Shaping a Nanobody to a Bacterial DUF4911 Protein

A surface that mixes oily side chains with charged and polar groups poses a chemical problem: a binder must cover the first without stripping water from the second and leaving them unpartnered. The target here, a bacterial DUF4911 domain-containing protein, presented such a mixture across strands, helices and loops. All structures and binding changes below were predicted by computation, not observed in experiments.

Target sequence: MNDENFLNLFFLIAPERFHFLKFIIEGYDNLGVVSSFNSDRGIVKIRCGGESFYELMELITELAPQIKHTLYGN

Starting nanobody: DVQLVESGGGLVQPGGSLRLSCAASGRTSSILATGWFRQAPGKAREFVVAIPSGGSPDDAVSLEGRFTISRDNAKNTVYLQINSLRPEDTAVYYCASIVGDDLIILQLEGNYDYWGQGTLVTVSS

Here is the predicted structure of the unmutated complex.
């Protein structure tokens, strides 16, 4: 059985919004798995199935204003 | 503010391997991710592989398993390893970096802010 349906997506978000994003995404059991890759830089890894890609992107796009990385202190 | 210089391209035989280098200079601490794209003659530029800053090869997303990416932090250099080379791999390979603060996906060409001039890989018959 060949299965190439998994994607690892890396997002840059506001570091303090990591738990918010993780909570929302993982509330949909089959949407994706969120992990912190570099918490200081706000880099988040989301692993999702290929069939879930469009659904994930729709949700992320709706969440973008709330998770988008912004310049702090500069 | 970031300059990228690719190297390592050249003529190789099918089945061989090649390692490309992408040396970064300037405000390199601002780099959030580094990726490789390629453009074959007459074709659109396509995503090959990318690695986030501070990531391991396991955190990379690649076109296929023949392409792997690694980094040497001391040299601010990212490497693209191409194995089992095929004539279809003939292309100009570009290194690109993301430093922007928008919503970013590593696979999207439009998210990359700085680009090198490219290095040509030719796979002979």
């Amino acid at each position: 059985m060949n299965d190439e349906n998994f994607l690892n997506l890396f997002f840059l978000i506001a570091p303090e919004r990591f738990h918010f994003l993780k909570f929302i995404i993982e509330g949909y059991d089959n949407l994706g798995v969120v992990s912190s890759f570099n918490s200081d830089r706000g880099i988040v890894k989301i692993r999702c199935g290929g069939e879930s890609f469009y659904e994930l992107m729709e949700l992320i796009t709706e969440l973008a204003p709330q998770i988008k990385h912004t310049l702090y202190g500069n | 503010d970031v300059q990228l210089v690719e190297s390592g391209g050249g003529l190789v035989q099918p089945g061989g391997s090649l390692r490309l280098s992408c040396a970064a200079s300037g405000r390199t601490s601002s780099i959030l991710a580094t990726g490789w794209f390629r453009q074959a003659p007459g074709k659109a530029r396509e995503f090959v592989v990318a690695i986030p800053s501070g990531g391991s090869p396991d955190d990379a997303v690649s076109l296929e398993g023949r392409f792997t990416i690694s980094r040497d932090n001391a040299k601010n250099t990212v490497y693209l390893q191409i194995n089992s080379l095929r004539p279809e791999d003939t292309a100009v390979y570009y290194c690109a970096s993301i430093v922007g603060d928008d919503l970013i996906i590593l696979q999207l060409e439009g998210n990359y802010d700085y680009w090198g001039q490219g290095t040509l890989v030719t796979v002979s018959s």

Residues are numbered sequentially along each chain, not by an antibody scheme. Every mutation was in the nanobody, and each candidate was built on and compared with the best design so far, called the template. The first template was the starting nanobody, which could not be placed reliably on the target.

In the computational screen, L32E in CDR1 together with G54D in CDR2 was predicted to strengthen binding. A defined complex emerged, with E32 lying against target L71 and the backbone of D54 hydrogen bonding to target R41. Added negative charge may have suited the neighborhood of that arginine, though the two mutations could not be credited separately. This candidate became the template.

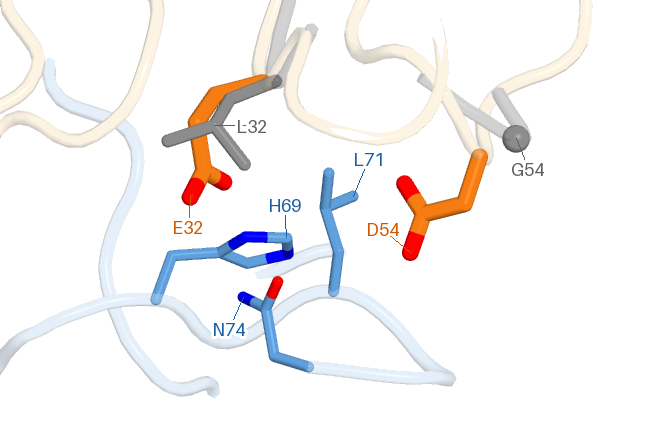
L32E and G54D near target H69, L71 and N74, with the old binder laid onto the new pose, old side chains in gray, new ones in orange and target residues in blue. These views use one predicted model apiece and draw its polar contacts as dashes; the text goes by what most predictions agree on, which may be fewer bonds.

After S29F in CDR1, predicted affinity was about level with that of the template. Serine had only grazed target L71, and phenylalanine did no more, so the ring apparently found little to cover. The template was kept.

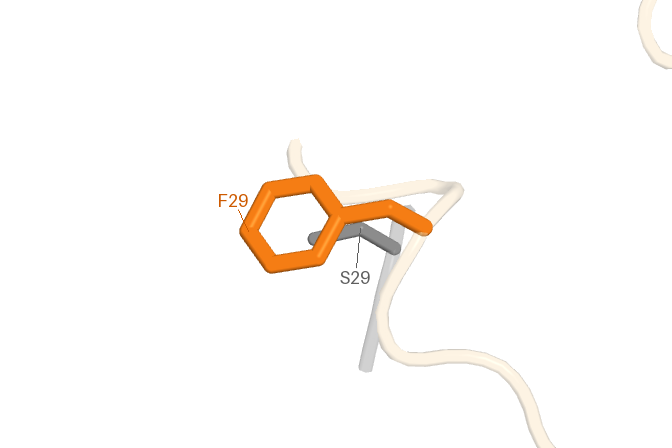
S29F, with no target residue close enough to be drawn.

Modelled binding after I31V, also in CDR1, remained comparable. Both side chains merely brushed target L71, which suggested that the deleted methyl group had contributed little. The mutation was not retained.

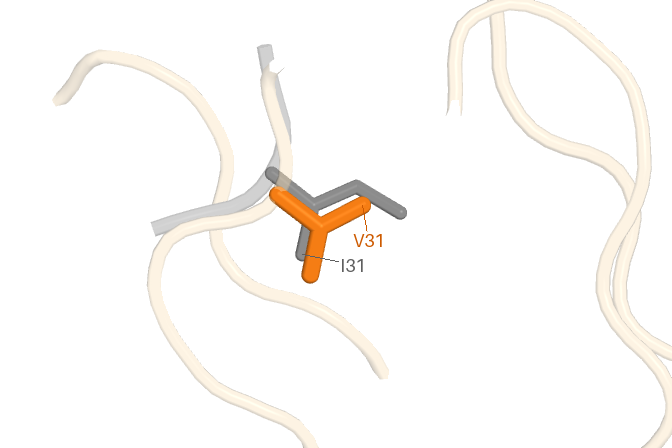
I31V, with no target residue near enough to appear.

Combining G55A in CDR2 with L108M in CDR3 was predicted to strengthen binding. Position 55 stayed at the fringe of target R41, but M108 settled against target F53, where leucine had made no lasting contact. Methionine's flexible reach plausibly suited that aromatic ring, although its contribution was not isolated. A salt bridge from binder D59 to target R41 was lost. Both mutations entered the template.

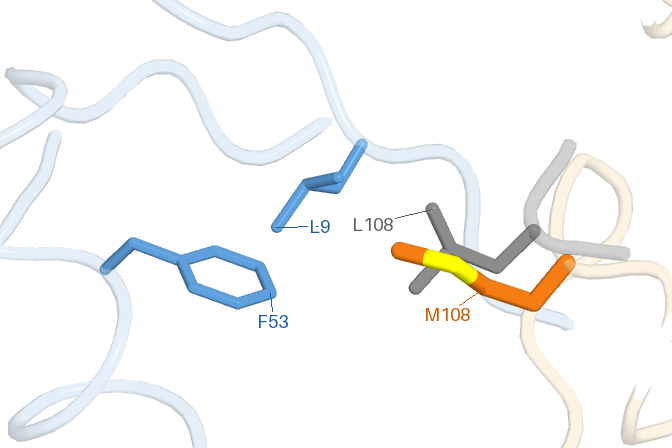
L108M beside target L9 and F53.

With D101E and D102L in CDR3, the binder showed a loss in predicted affinity. Position 101 skimmed target K68 before and after. D102, however, had formed a salt bridge with that lysine, whereas leucine rested against target A64, P65 and K68. The nonpolar contact probably failed to repay the lost charge pair, and the template stood.

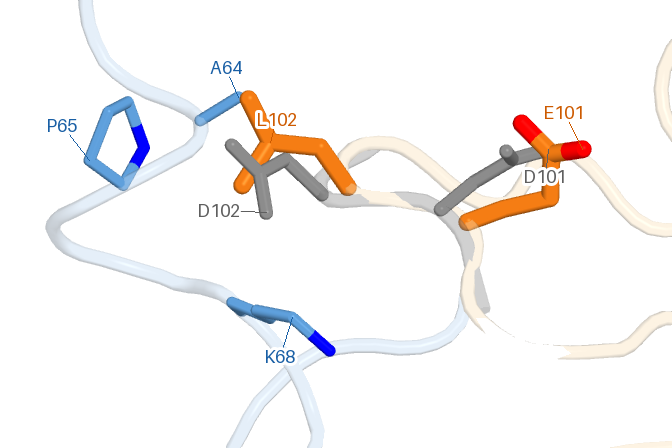
D102L and D101E beside target A64, P65 and K68.

Computed binding after I31V and the CDR3 mutation L106V deteriorated sharply. L106 had shared a backbone hydrogen bond with target F10, but this candidate had no dependable placement. Since I31V alone had been neutral on an earlier template, suspicion fell on L106V. Valine retains the same backbone groups, so its shorter, branched side chain may have fitted poorly. The pair was discarded.

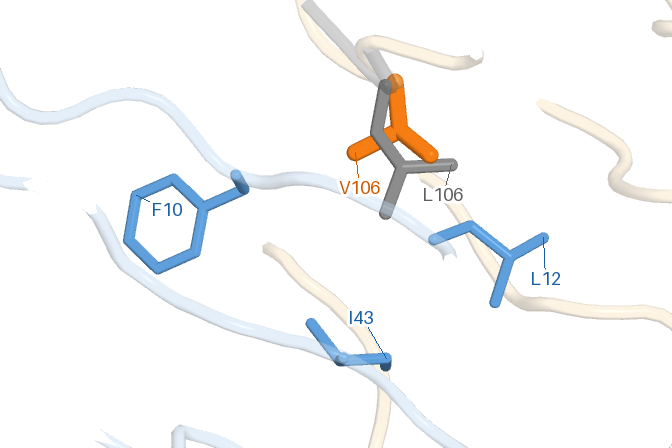
L106V with target F10, L12 and I43.

The screen predicted that A55P in CDR2 with I105L in CDR3 would weaken binding greatly. A55 had lightly touched target R41, and I105 had nestled against target F11 and M57; afterward the complex was uncertain. Proline may have constrained CDR2, or leucine's different branching may have spoiled the hydrophobic fit. Neither was kept.

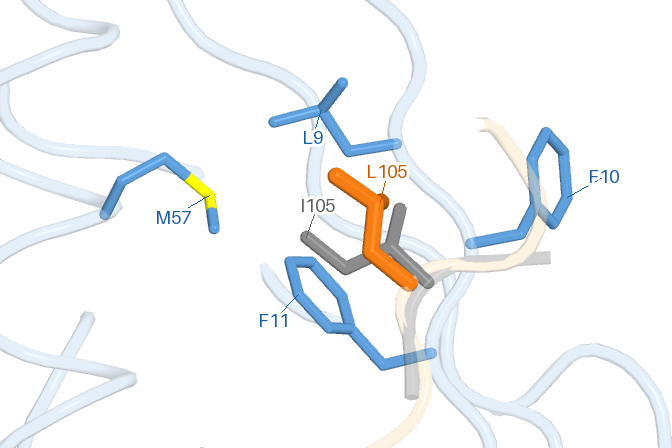
I105L among target L9, F10, F11 and M57.

After D54S alone, predicted affinity fell far below that of the template. Serine preserved the backbone hydrogen bond to target R41 and even added contact with it, so the contacts did not explain the loss. One inference was that the aspartate's negative charge mattered near that arginine. D54 stayed.

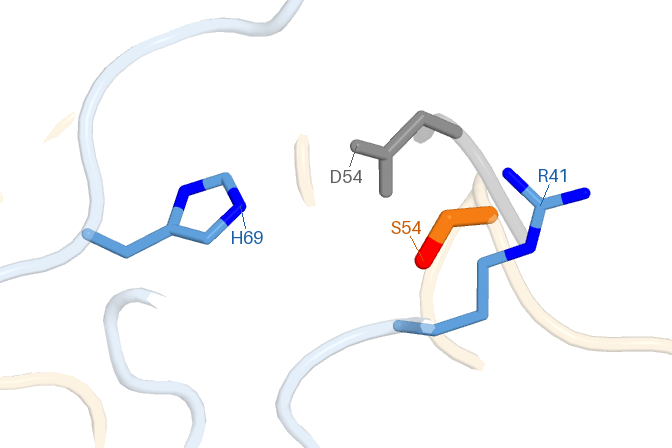
D54S near target R41 and H69.

Modelled binding after I31F and A55E deteriorated. F31 lost isoleucine's faint contact with target L71, while binder S30 came against target Y72. E55 pressed on target R41, which alanine had only skimmed, and formed a salt bridge with it, but binder D54 lost its backbone hydrogen bond to the same arginine. The new charge pair may simply have displaced a useful interaction. The template was unchanged.

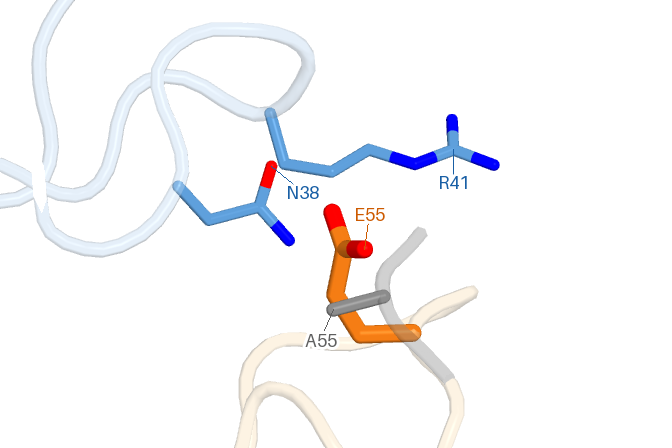
A55E near target N38 and R41.

D102F with I104S, both in CDR3, was predicted to weaken binding severely. In the template, D102 paired with target K68, and I104 lay against target L12 while their backbones hydrogen bonded. The candidate could not be positioned with confidence and was rejected. Removing a charge partner and a hydrophobic side chain together left either as a possible cause.

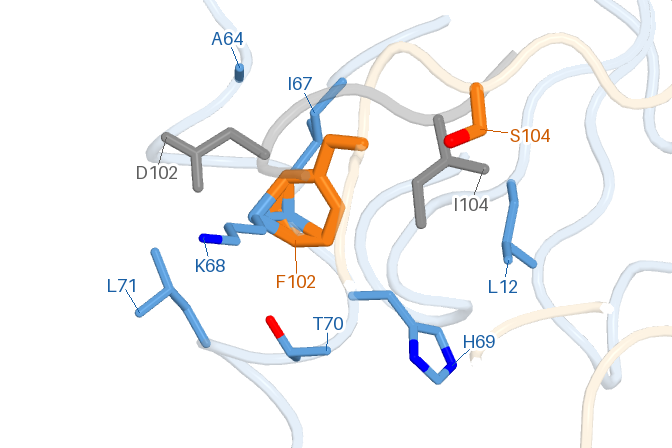
D102F and I104S with target L12, A64 and I67 through L71.

After I105V and L106R, the binder showed a large loss in computed affinity, and its placement became unreliable. I105 had covered target F11 and M57, and L106 had bonded to the backbone of target F10. Valine may have underfilled its space, while arginine brought charge into largely nonpolar surroundings. Neither was carried forward.

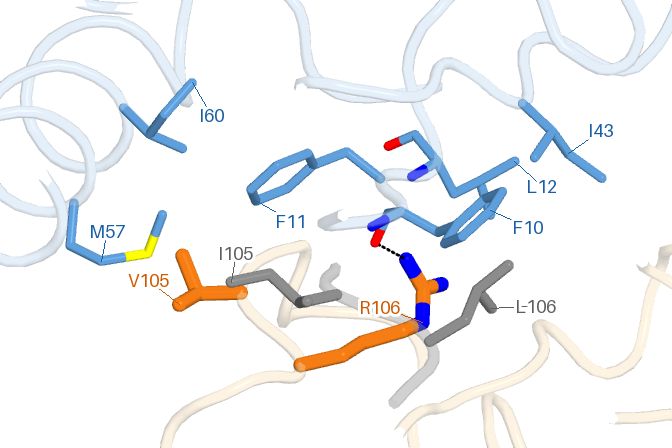
I105V and L106R among target F10, F11, L12, I43, M57 and I60.

Predicted binding after I31T and E32Y in CDR1 deteriorated. T31 brushed target L71 much as isoleucine had. In the template, E32 touched that leucine and hydrogen bonded to target H69; tyrosine spread across target L12, H69 and L71 but lost the bond. Broader contact seemingly did not replace the polar interaction, and the template was kept.

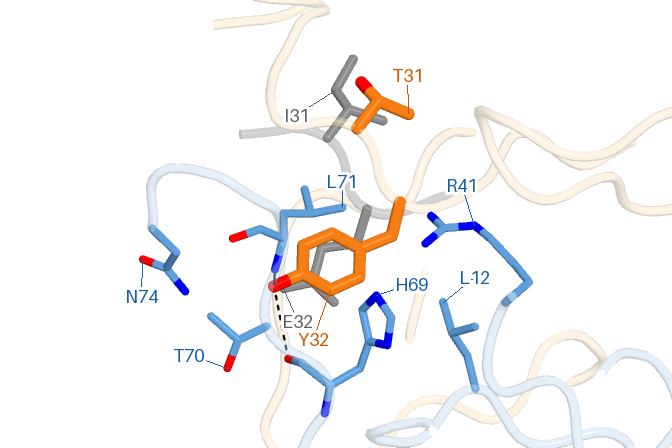
E32Y and I31T near target L12, R41, H69, T70, L71 and N74.

In the screen, Q107N in CDR3 was predicted to strengthen binding greatly. Asparagine, shorter by one methylene group, kept glutamine's hydrogen bonding to the backbone of target N8 and F10 and its contact with F10, but gave up contact with target L9. Binder I105 now reached that leucine, binder L106 met target I43, and the salt bridge from binder D59 to target R41 returned. The shorter amide probably let the loop sit more snugly along the target strand. This candidate became the template.

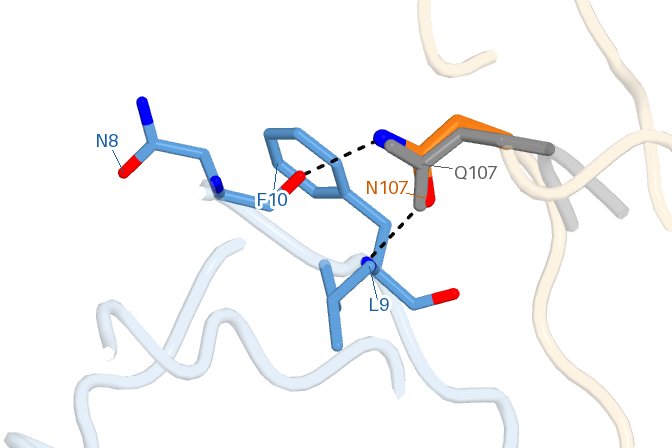
Q107N beside target N8, L9 and F10.

With L103W and I104M in CDR3, predicted affinity dropped far below that of the new template. L103 had fitted against target F11, I60 and A64; tryptophan kept F11 and I60 but exchanged A64 for target M57 and T61. M104 preserved the backbone bond and contact with target L12, and binder M108 reached target L9. The contacts gave no clear cause, though the bulky ring may have crowded the helix. Both mutations were dropped.

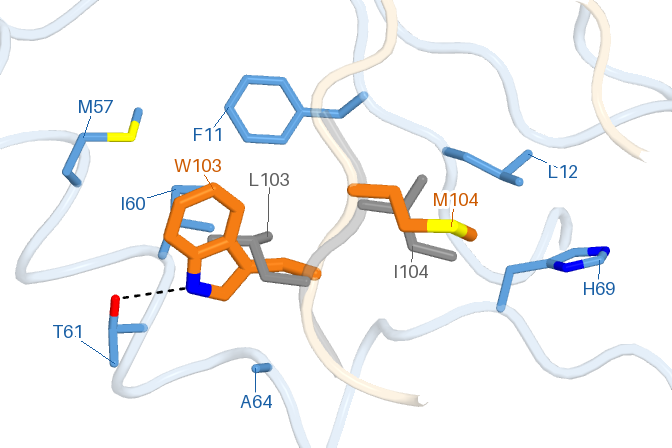
L103W and I104M among target F11, L12, M57, I60, T61, A64 and H69.

Computed binding after N111S in CDR3 remained comparable. Neither side chain made lasting contact with the target, consistent with a position outside the interface. The template kept its asparagine.

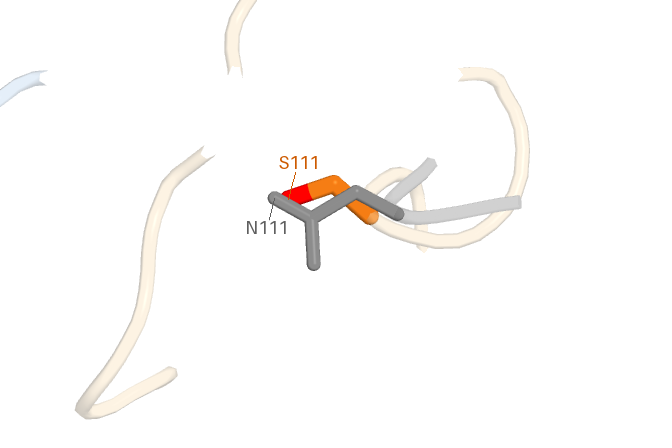
N111S, with no target residue within drawing distance.

S29F with D101S was predicted to leave binding essentially unchanged. F29 grazed target Y72 as well as L71, and S101 brushed target K68, with which D101 had no steady contact in this template. Such glancing encounters apparently mattered little, and neither mutation was adopted.

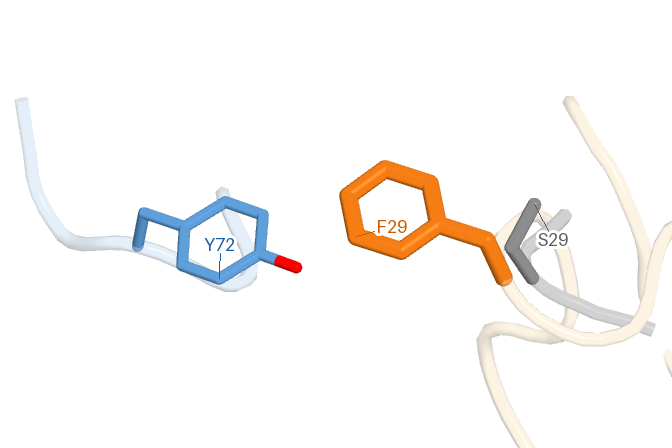
S29F near target Y72.

After T34M in CDR1 and S53I in CDR2, predicted affinity stayed near that of the template. Position 34 remained out of contact, and isoleucine touched target L71 more lightly than serine had. Binder D54 lost a hydrogen bond to target H69, and binder D59 lost its close fit against target N38, suggesting that these contacts had some latitude. The template stood.

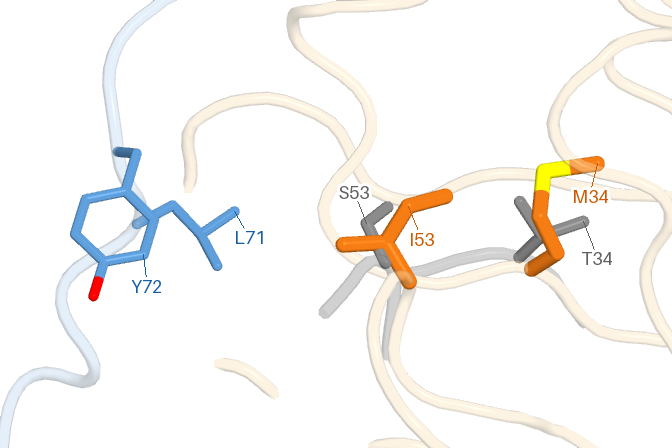
S53I and T34M with target L71 and Y72.

Modelled binding after D59G in CDR2 and N107F deteriorated sharply, and no trustworthy complex remained. D59 had hydrogen bonded to target N38 and paired with target R41, while N107 had bonded to the backbone of target N8 and F10. Neither replacement had a side chain capable of those interactions, so either could have been responsible. The pair was rejected.

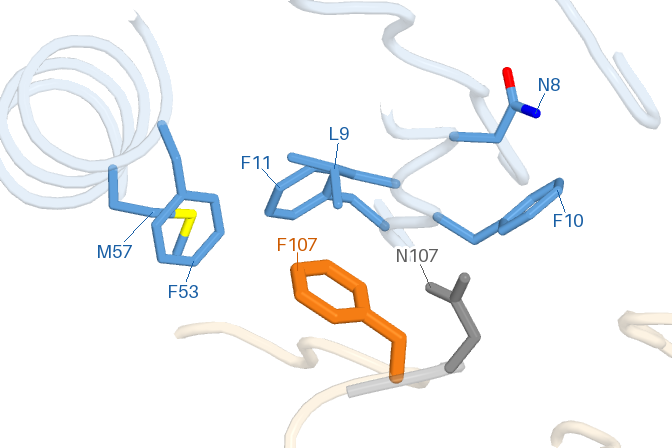
N107F among target N8, L9, F10, F11, F53 and M57.

Finally, L103F with I105F was predicted to weaken binding greatly. F103 kept target F11 and I60 but traded A64 for T61. F105 added target I60 to isoleucine's contacts with L9, F11 and M57, and binder M108 gained target L9. As with tryptophan, a ring at 103 accompanied loss of the A64 contact, hinting at excess bulk without isolating the cause. The template was retained.

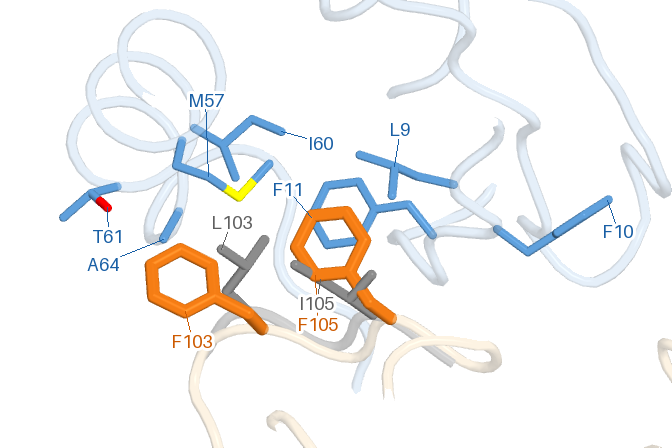
I105F and L103F among target L9, F10, F11, M57, I60, T61 and A64.

The best design was therefore the template carrying L32E, G54D, G55A, Q107N and L108M. It had a confidently modelled interface and was predicted to bind far better than the starting nanobody.

Final nanobody: DVQLVESGGGLVQPGGSLRLSCAASGRTSSIEATGWFRQAPGKAREFVVAIPSDASPDDAVSLEGRFTISRDNAKNTVYLQINSLRPEDTAVYYCASIVGDDLIILNMEGNYDYWGQGTLVTVSS

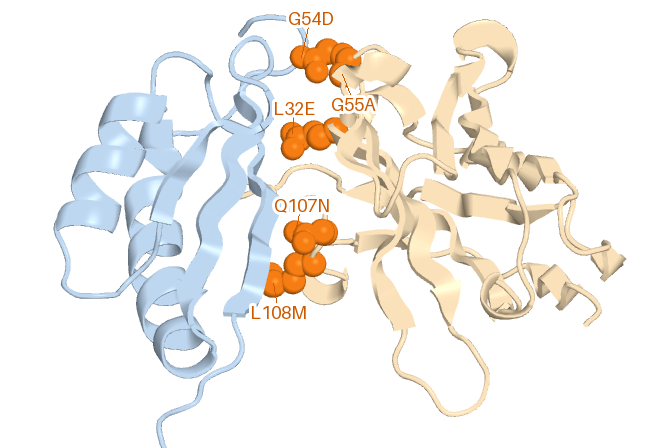
The final complex, with the target in pale blue, the binder in pale orange and side chains that differ from the start as orange spheres.

The predictions favored a CDR3 laid along the target's strand, with the backbones of binder I104 and L106 bonded to those of target L12 and F10. They favored a short amide at binder 107 to engage the backbone of target N8 and F10. Between positions 103 and 106, they favored medium-sized aliphatic side chains: L103 against target F11, I60 and A64, I104 against L12, I105 against L9, F11 and M57, and L106 against I43. Binder P52 and framework V61 extended this nonpolar cover over target L12, I43, F10 and F37.

Around that core, the predictions favored aspartates: binder D54 by target R41 and H69, D59 by N38 and R41, and D102 opposite K68. E32 and M108 arrived in successful pairs but were not among the final steady contacts, so their roles were less certain. Changes at binder 29, 34, 53, 101 and 111, and valine at 31, made little predicted difference. The changes to avoid were serine at 54 and, on the weaker evidence of paired mutations, aromatic bulk or shortened side chains in the CDR3 core, charge at 106, and hydrophobic replacements for polar partners.